The binder covers a two-part surface on its target, a polymer-forming cytoskeletal protein from Spirochaetota. One part is formed by exposed strand edges, and the other by a loop and short helix bearing hydrophobic and basic side chains.

Target sequence: MAKYKEKEPERDITVLGEKTRFEGFLKFSEELHIAGTFNGTIDALGALVIKKGASCSADYVTAASIVVDGQVSGDMTAGDRIEIRSGGSVRGNLTTSRLKIADGVSFEGQVEMIRPNADIDLFSSRPDMLKDQLRLNPDQ

Starting minibinder: GELELDLDNYPKVIVSENGEIHYLGAEEGETLEEKRAYSALYTYFKKKGSTEKQKKRLKELVKEDPEFRSLIAQKMPFTARIKIQ

Folding the sequences together gives this model.
Amino acid sequence: MAKYKEKEPERDITVLGEKTRFEGFLKFSEELHIAGTFNGTIDALGALVIKKGASCSADYVTAASIVVDGQVSGDMTAGDRIEIRSGGSVRGNLTTSRLKIADGVSFEGQVEMIRPNADIDLFSSRPDMLKDQLRLNPDQ
Amino acid sequence: GELELDLDNYPKVIVSENGEIHYLGAEEGETLEEKRAYSALYTYFKKKGSTEKQKKRLKELVKEDPEFRSLIAQKMPFTARIKIQ
């Protein structure tokens, strides 16, 4: 049977423009750029970019990766990475595996640095075994 | 200065002249490695719950076993408060 050729979807980049004021819940699976004003919650599987000039106020933001060029107030979780670029401003708590904060950034909050594959029970093993597990089970 | 934290590689912590990093739960630590290790234990205790006996045992191990301290500091999640103006 000949395979029906279906055009692959274009990579979706959703943009909330500079004049957009959005309030509510956003869920997206690919890439979202916020260039305007956002107030609410973002739950995403893909990349989030808060553009220069943007203002995001959220209870929390979840994405695979987050790049901040603008202003954010709220908590952010990105399993892969968070980068705050020059001119960016963030107030809130961050959870991520990799954090980069450039010169010229204003930031205040707690940061939890995580390793998604770390799964060691520190309470149940003798010290020698814990050290072996830490050396060998890095789920690198 | 640029600040970069990356658990897949030994974290590079470059505190800008206006930046502060305070490792949570690390009051007993004197060196950076000790602060990272105690903060990692603090983070672990918050997520798993723990008795005071369990906490004391692991904190003593960090204090007295340099290899364990190094491994915990490098391999386990940790929490810090950061302020950059």
């Amino acid at each position: 049977m000949a395979k029906y050729k279906e055009k692959e979807p274009e990579r979706d980049i959703t943009v909330l423009g500079e004049k957009t004021r959005f309030e509510g819940f956003l869920k997206f699976s690919e890439e979202l750029h916020i260039a305007g004003t956002f107030n609410g919650t973002i739950d995403a599987l893909g990349a989030l970019v808060i553009k220069k000039g943007a203002s995001c106020s959220a209870d929390y933001v979840t994405a695979a990766s987050i790049v901040v060029d603008g202003q954010v107030s709220g908590d952010m979780t990105a399993g892969d990475r968070i980068e705050i670029r020059s001119g960016g401003s963030v107030r809130g708590n961050l959870t991520t595996s990799r954090l980069k904060i450039a010169d010229g950034v204003s930031f205040e909050g707690q940061v939890e640095m995580i390793r998604p594959n770390a799964d060691i029970d520190l309470f149940s093993s003798r010290p020698d075994m814990l050290k072996d597990q830490l050396r060998l089970n890095p789920d690198q | 200065g640029e600040l970069e934290l990356d658990l897949d590689n030994y974290p590079k912590v470059i505190v800008s002249e206006n930046g502060e990093i305070h490792y949570l739960g690390a009051e007993e630590g004197e060196t950076l490695e000790e602060k990272r290790a105690y903060s990692a234990l603090y983070t672990y205790f918050k997520k798993k719950g723990s008795t005071e006996k369990q906490k004391k045992r692991l904190k003593e191990l960090v204090k007295e076993d340099p290899e364990f301290r190094s491994l915990i500091a490098q391999k386990m999640p940790f929490t810090a408060r950061i302020k950059i103006q």

Binder residues 78 to 84 pair with the target strand from Phe107 to Met113, while the binder's helices gather around target Leu122, Phe123 and the helix from Pro127 to Arg135. Every structure and outcome here is computed, with nothing measured in a laboratory.

The first step, A80W, scores about level with the starting design and is not kept. In the binder's pairing strand, alanine and tryptophan make the same backbone hydrogen bond to target Val111, and the large ring finds no added packing.

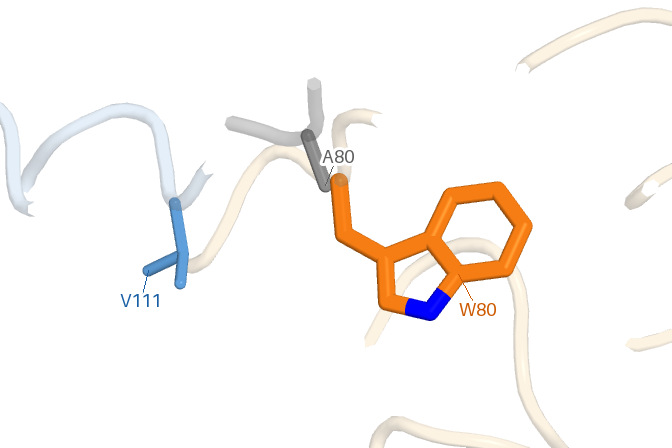
A80W beside target Val111, with the old side chain gray, the new one orange and the target blue. Dashes in these pictures mark polar contacts in a single prediction; the description keeps to bonds found in a majority of the models.

With K75Q, predicted binding is greatly reduced. Binder Lys75, in the third helix, only grazes target residues such as Arg115 and Leu134, yet the glutamine variant cannot be placed reliably. Such light contacts do not explain the loss.

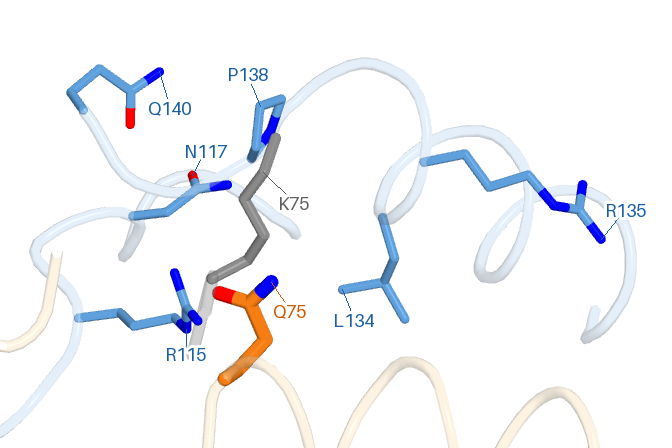
K75Q near target Arg115, Leu134, Arg135 and Pro138.

F78Y scores above the starting design and becomes the running best. Either ring rests against target Met113, with the backbone pairing intact. The gains lie elsewhere and may account for the rise: binder Glu4 forms a salt bridge with target Lys100, and binder Gln74 a backbone hydrogen bond with target Arg115.

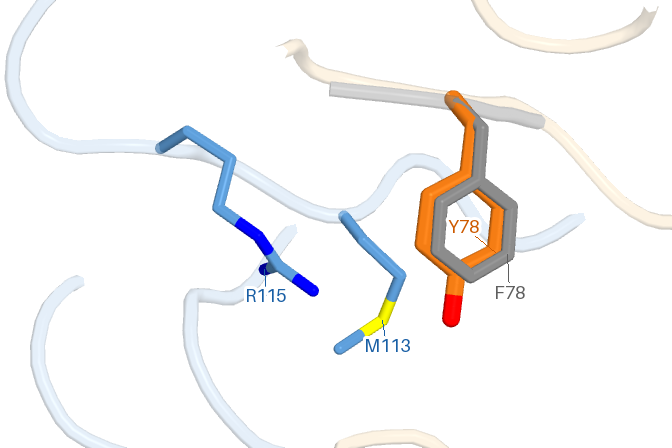
F78Y beside target Met113 and Arg115.

Together, K75R and I84V score far below the running best. Beforehand, binder Lys75 hydrogen bonds to the backbone of target Asn137, and binder Ile84 lies against target Ile101. The variant has no dependable placement. Valine may be too short to reach, but the two changes cannot be separated.

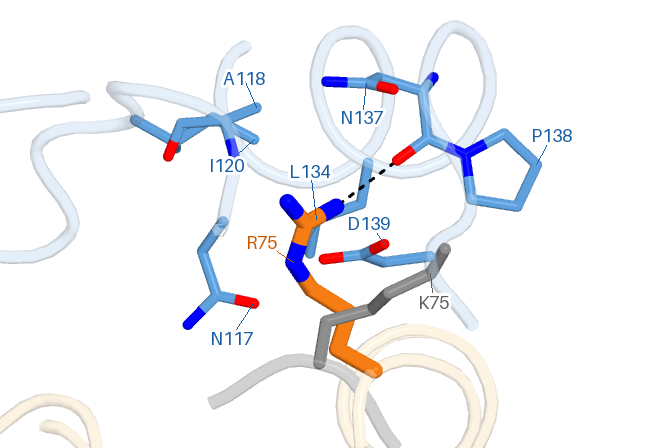
K75R near target Leu134, Asn137 and Asp139.

Predicted binding is reduced by L58F, in the binder's second helix. The ring keeps leucine's contacts with target Leu122 and Phe123 and also reaches Leu130, but binder Ile72 loses touch with target Leu122 and the bridge to target Lys100 disappears. The extra bulk may unsettle neighbouring packing.

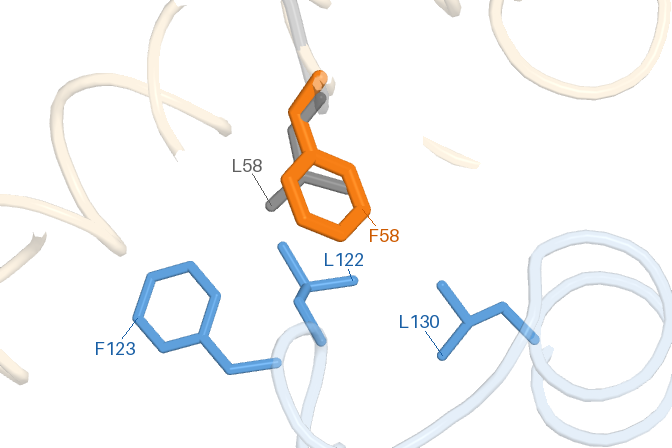
L58F among target Leu122, Phe123 and Leu130.

The next step, L71A, scores far below the running best. Binder Leu71 lies along the target helix against Lys131, Leu134 and Arg135, and with alanine no convincing complex emerges. A methyl group probably cannot cover the target's leucine and the hydrocarbon stems of its basic neighbours.

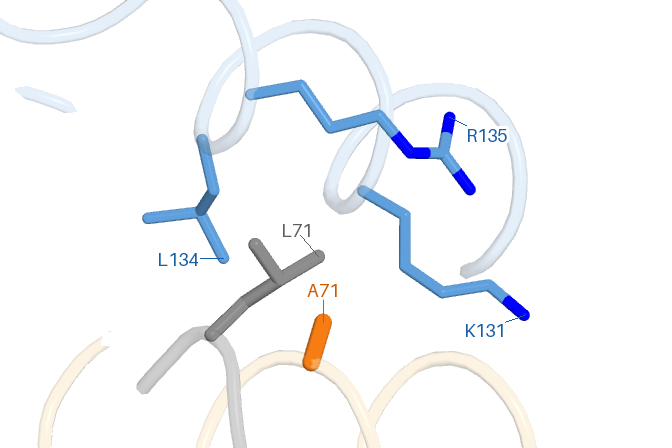
L71A, laid onto the earlier pose, with target Lys131, Leu134 and Arg135.

When G49S is paired with K75L, predicted binding is sharply reduced. Binder Gly49, in a loop, skims target Phe123 in the running best, and leucine cannot reproduce the lysine's hydrogen bond to target Asn137. The variant's placement is uncertain; K75Q casts suspicion on position 75, though the serine may contribute.

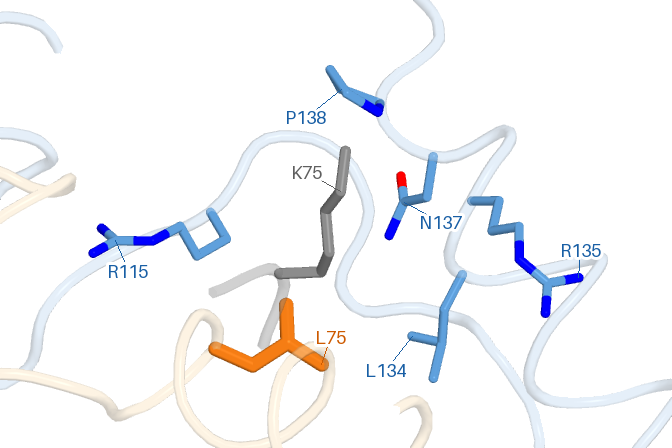
K75L, laid onto the earlier pose, near target Arg115, Leu134 and Asn137.

I84Q scores far below the running best. At the end of the pairing strand, binder Ile84 touches target Ile101 and shares a backbone hydrogen bond with target Phe107; with glutamine, no trustworthy arrangement is found. Glutamine offers the same backbone groups, so the likely cause is a polar amide replacing a branched hydrocarbon at a hydrophobic site.

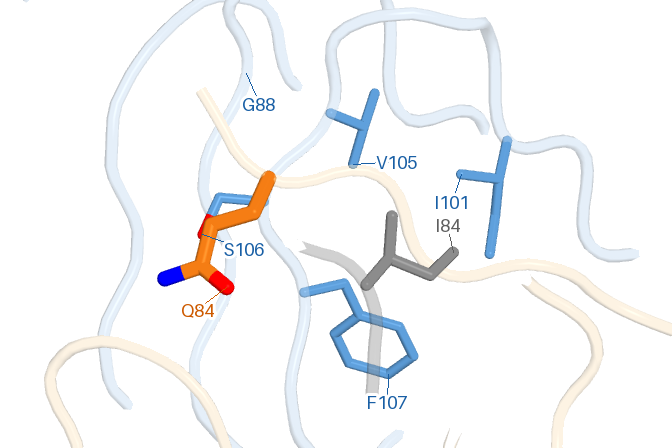
I84Q, laid onto the earlier pose, with target Ile101, Val105 and Phe107.

T79S with K83R scores below the running best. Binder position 79 stays at the fringe of target residues 110 to 112, while arginine loses the lysine's close contact with target Glu108. The bridge to target Lys100 also goes, and neither conservative change can be blamed alone.

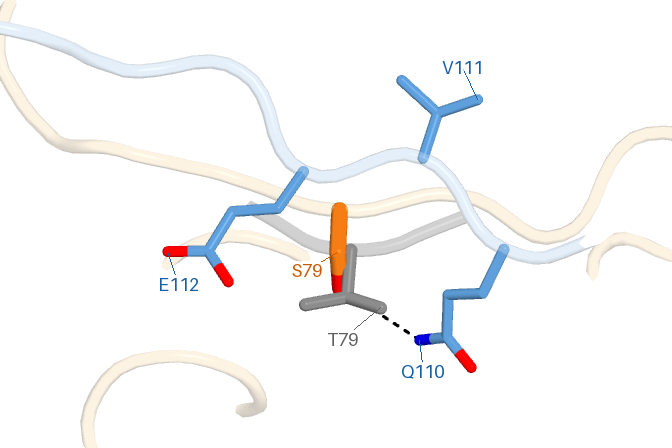
T79S beside target Gln110, Val111 and Glu112.

Combining D6N and I82Q greatly reduces predicted binding. Binder Asp6, in a loop, only brushes target Arg98 and Leu99, whereas binder Ile82 sits against target Phe107 and Val111 and pairs its backbone with Gly109. The variant cannot be positioned with confidence. A polar group on that hydrophobic patch is the more plausible cause, although this step does not isolate it.

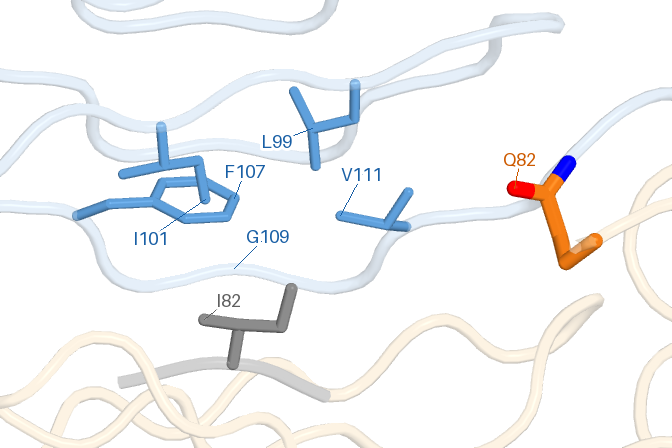
I82Q, laid onto the earlier pose, with target Phe107, Gly109 and Val111.

With I14P and Y78F, predicted binding is improved, and both changes pass into the running best. The restored phenylalanine holds target Met113 just as the tyrosine does. Binder position 14 lies in a loop and has no lasting contact with the target as either residue.

The new contacts appear near the binder's amino terminus. Binder Leu3 now rests on target Ile101 and pairs with its backbone, and binder Glu2 takes over the bridge to target Lys100 from Glu4. A close approach of like charges, binder Arg36 and target Arg115, is also relieved. Proline restricts the backbone and may steer this segment toward the target. With position 78 restored, I14P alone distinguishes this design from the starting one.

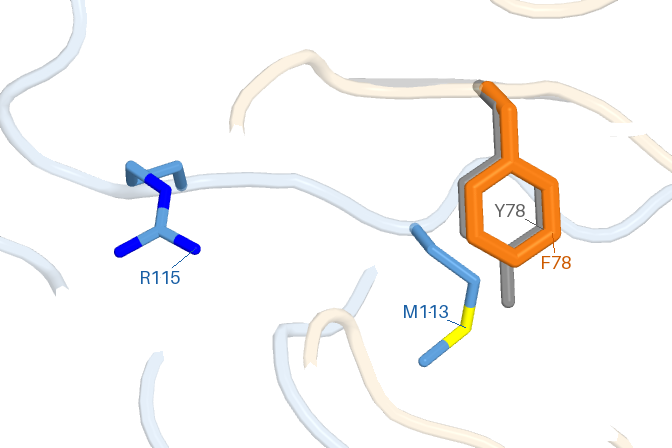
Y78F beside target Met113 and Arg115.

Q74K leaves predicted binding essentially unchanged and is not carried forward. From the binder's third helix, both glutamine and lysine make only glancing contact with target Arg115, probably too little for the added charge to matter.

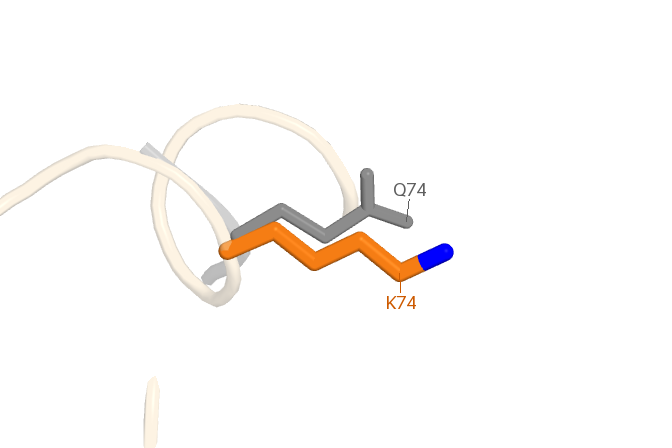
Q74K, with no target residue near enough to be drawn.

The pair P11L and Q85N scores below the running best. Binder position 11 has no persistent target contact before or after, and the terminal residue 85 stays loosely beside target Val105 and Ser106. Yet binder Glu2 and Leu3 lose their hold on target Lys100 and Ile101, and binder Arg36 again approaches target Arg115. Binder Pro11 may help shape the amino-terminal segment, though its effect cannot be separated from that of Q85N.

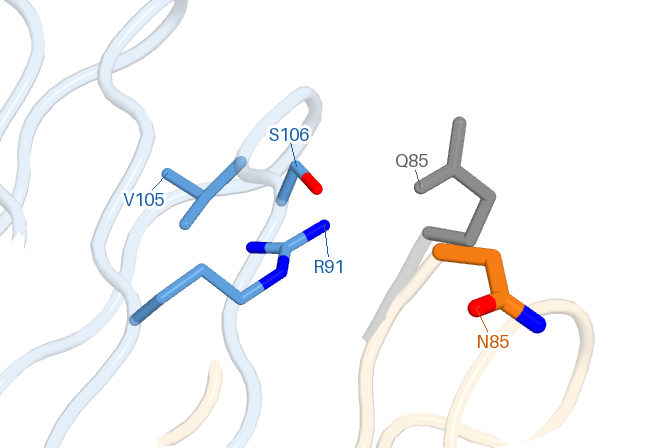
Q85N near target Arg91, Val105 and Ser106.

Predicted binding is reduced when L58M accompanies I82M. Binder Met58 keeps the contacts with target Leu122 and Phe123, while binder Met82 keeps target Phe107 and Val111 and adds Leu99. The contacts do not explain the decline. One possibility is that flexible methionine costs more to hold in place than the branched residues it replaces.

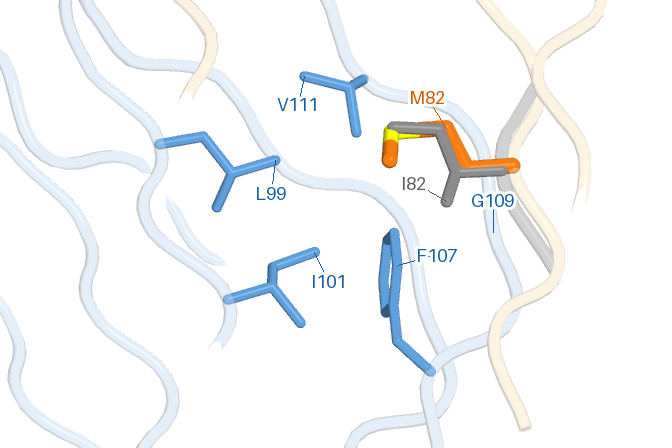
I82M among target Leu99, Phe107 and Val111.

M76F together with T79K scores far below the running best. In the loop before the pairing strand, binder Phe76 retains the methionine's contact with target Leu134 and adds Leu122. Binder Lys79 lies against target Glu112, which threonine scarcely reaches. These added contacts give no reason for so large a fall, and either change could be responsible.

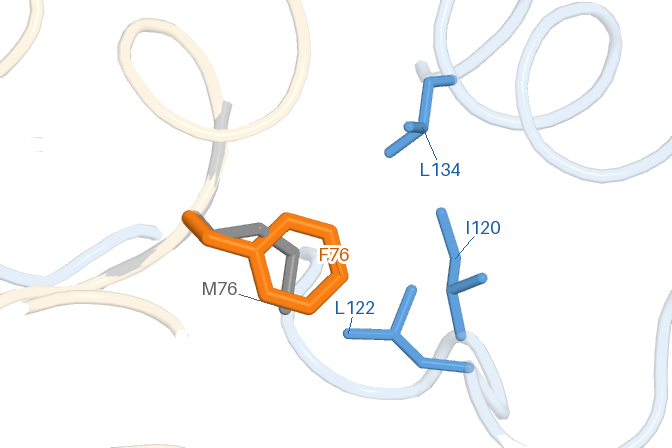
M76F among target Ile120, Leu122 and Leu134.

L5D and L61Q together reduce predicted binding. Binder Leu5, in the first strand, pairs its backbone with target Leu99 and covers target Met113, and aspartate does neither. Binder position 61, in the second helix, still touches target Pro127 as glutamine. A charge at the hydrophobic Met113 site is therefore the likelier cause, though neither change is tested alone.

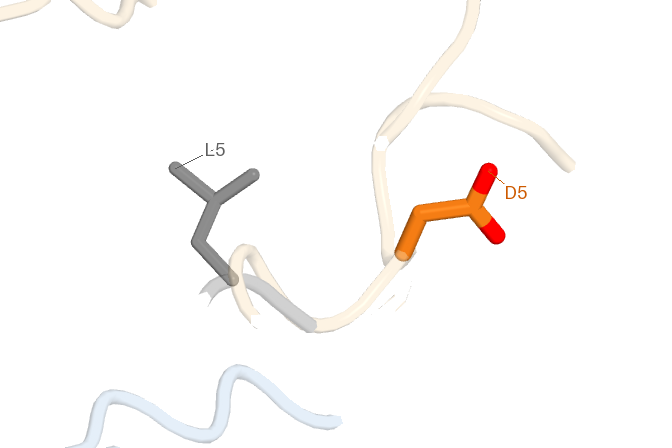
L5D, with the old binder laid onto the new pose and no target residue near enough to be drawn.

The best design overall comes from the step combining I14P and Y78F. It scores far above the starting design, and its predicted interface is confident. Its only net change is I14P, which appears to act indirectly, since the proline has no steady contact with the target.

Final minibinder: GELELDLDNYPKVPVSENGEIHYLGAEEGETLEEKRAYSALYTYFKKKGSTEKQKKRLKELVKEDPEFRSLIAQKMPFTARIKIQ

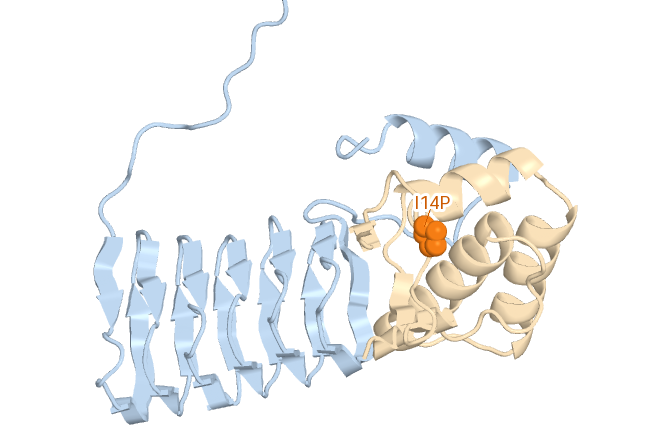
The whole final complex, with the target pale blue, the binder pale orange and the I14P side chain as orange spheres.

The predictions favor a binder that pairs with the target's strand edges and covers the hydrophobic side chains beside them. Binder Ile82 and Ile84 supply branched hydrocarbons for target Phe107, Val111 and Ile101, and an aromatic ring at binder position 78 rests on target Met113. Binder Leu3 and Leu5 add a second stretch of pairing and packing, flanked by acidic residues that meet target Arg98, Lys100 and Arg115. Prolines at binder positions 11 and 14 may support that stretch.

Over the target's loop and helix, the favored design keeps leucines at binder positions 58 and 71, aromatic binder residues Tyr44, Phe45 and Phe68, and acidic partners for target Lys131 and Arg135. It also keeps binder Lys75, since every variant lacking it scores far lower, for reasons the contacts leave unclear. The predictions argue against polar residues at binder positions 5, 82 and 84, most directly at 84, and against a small side chain at 71 or a ring at 58. Larger side chains that merely touch more of this target bring no improvement in predicted binding here.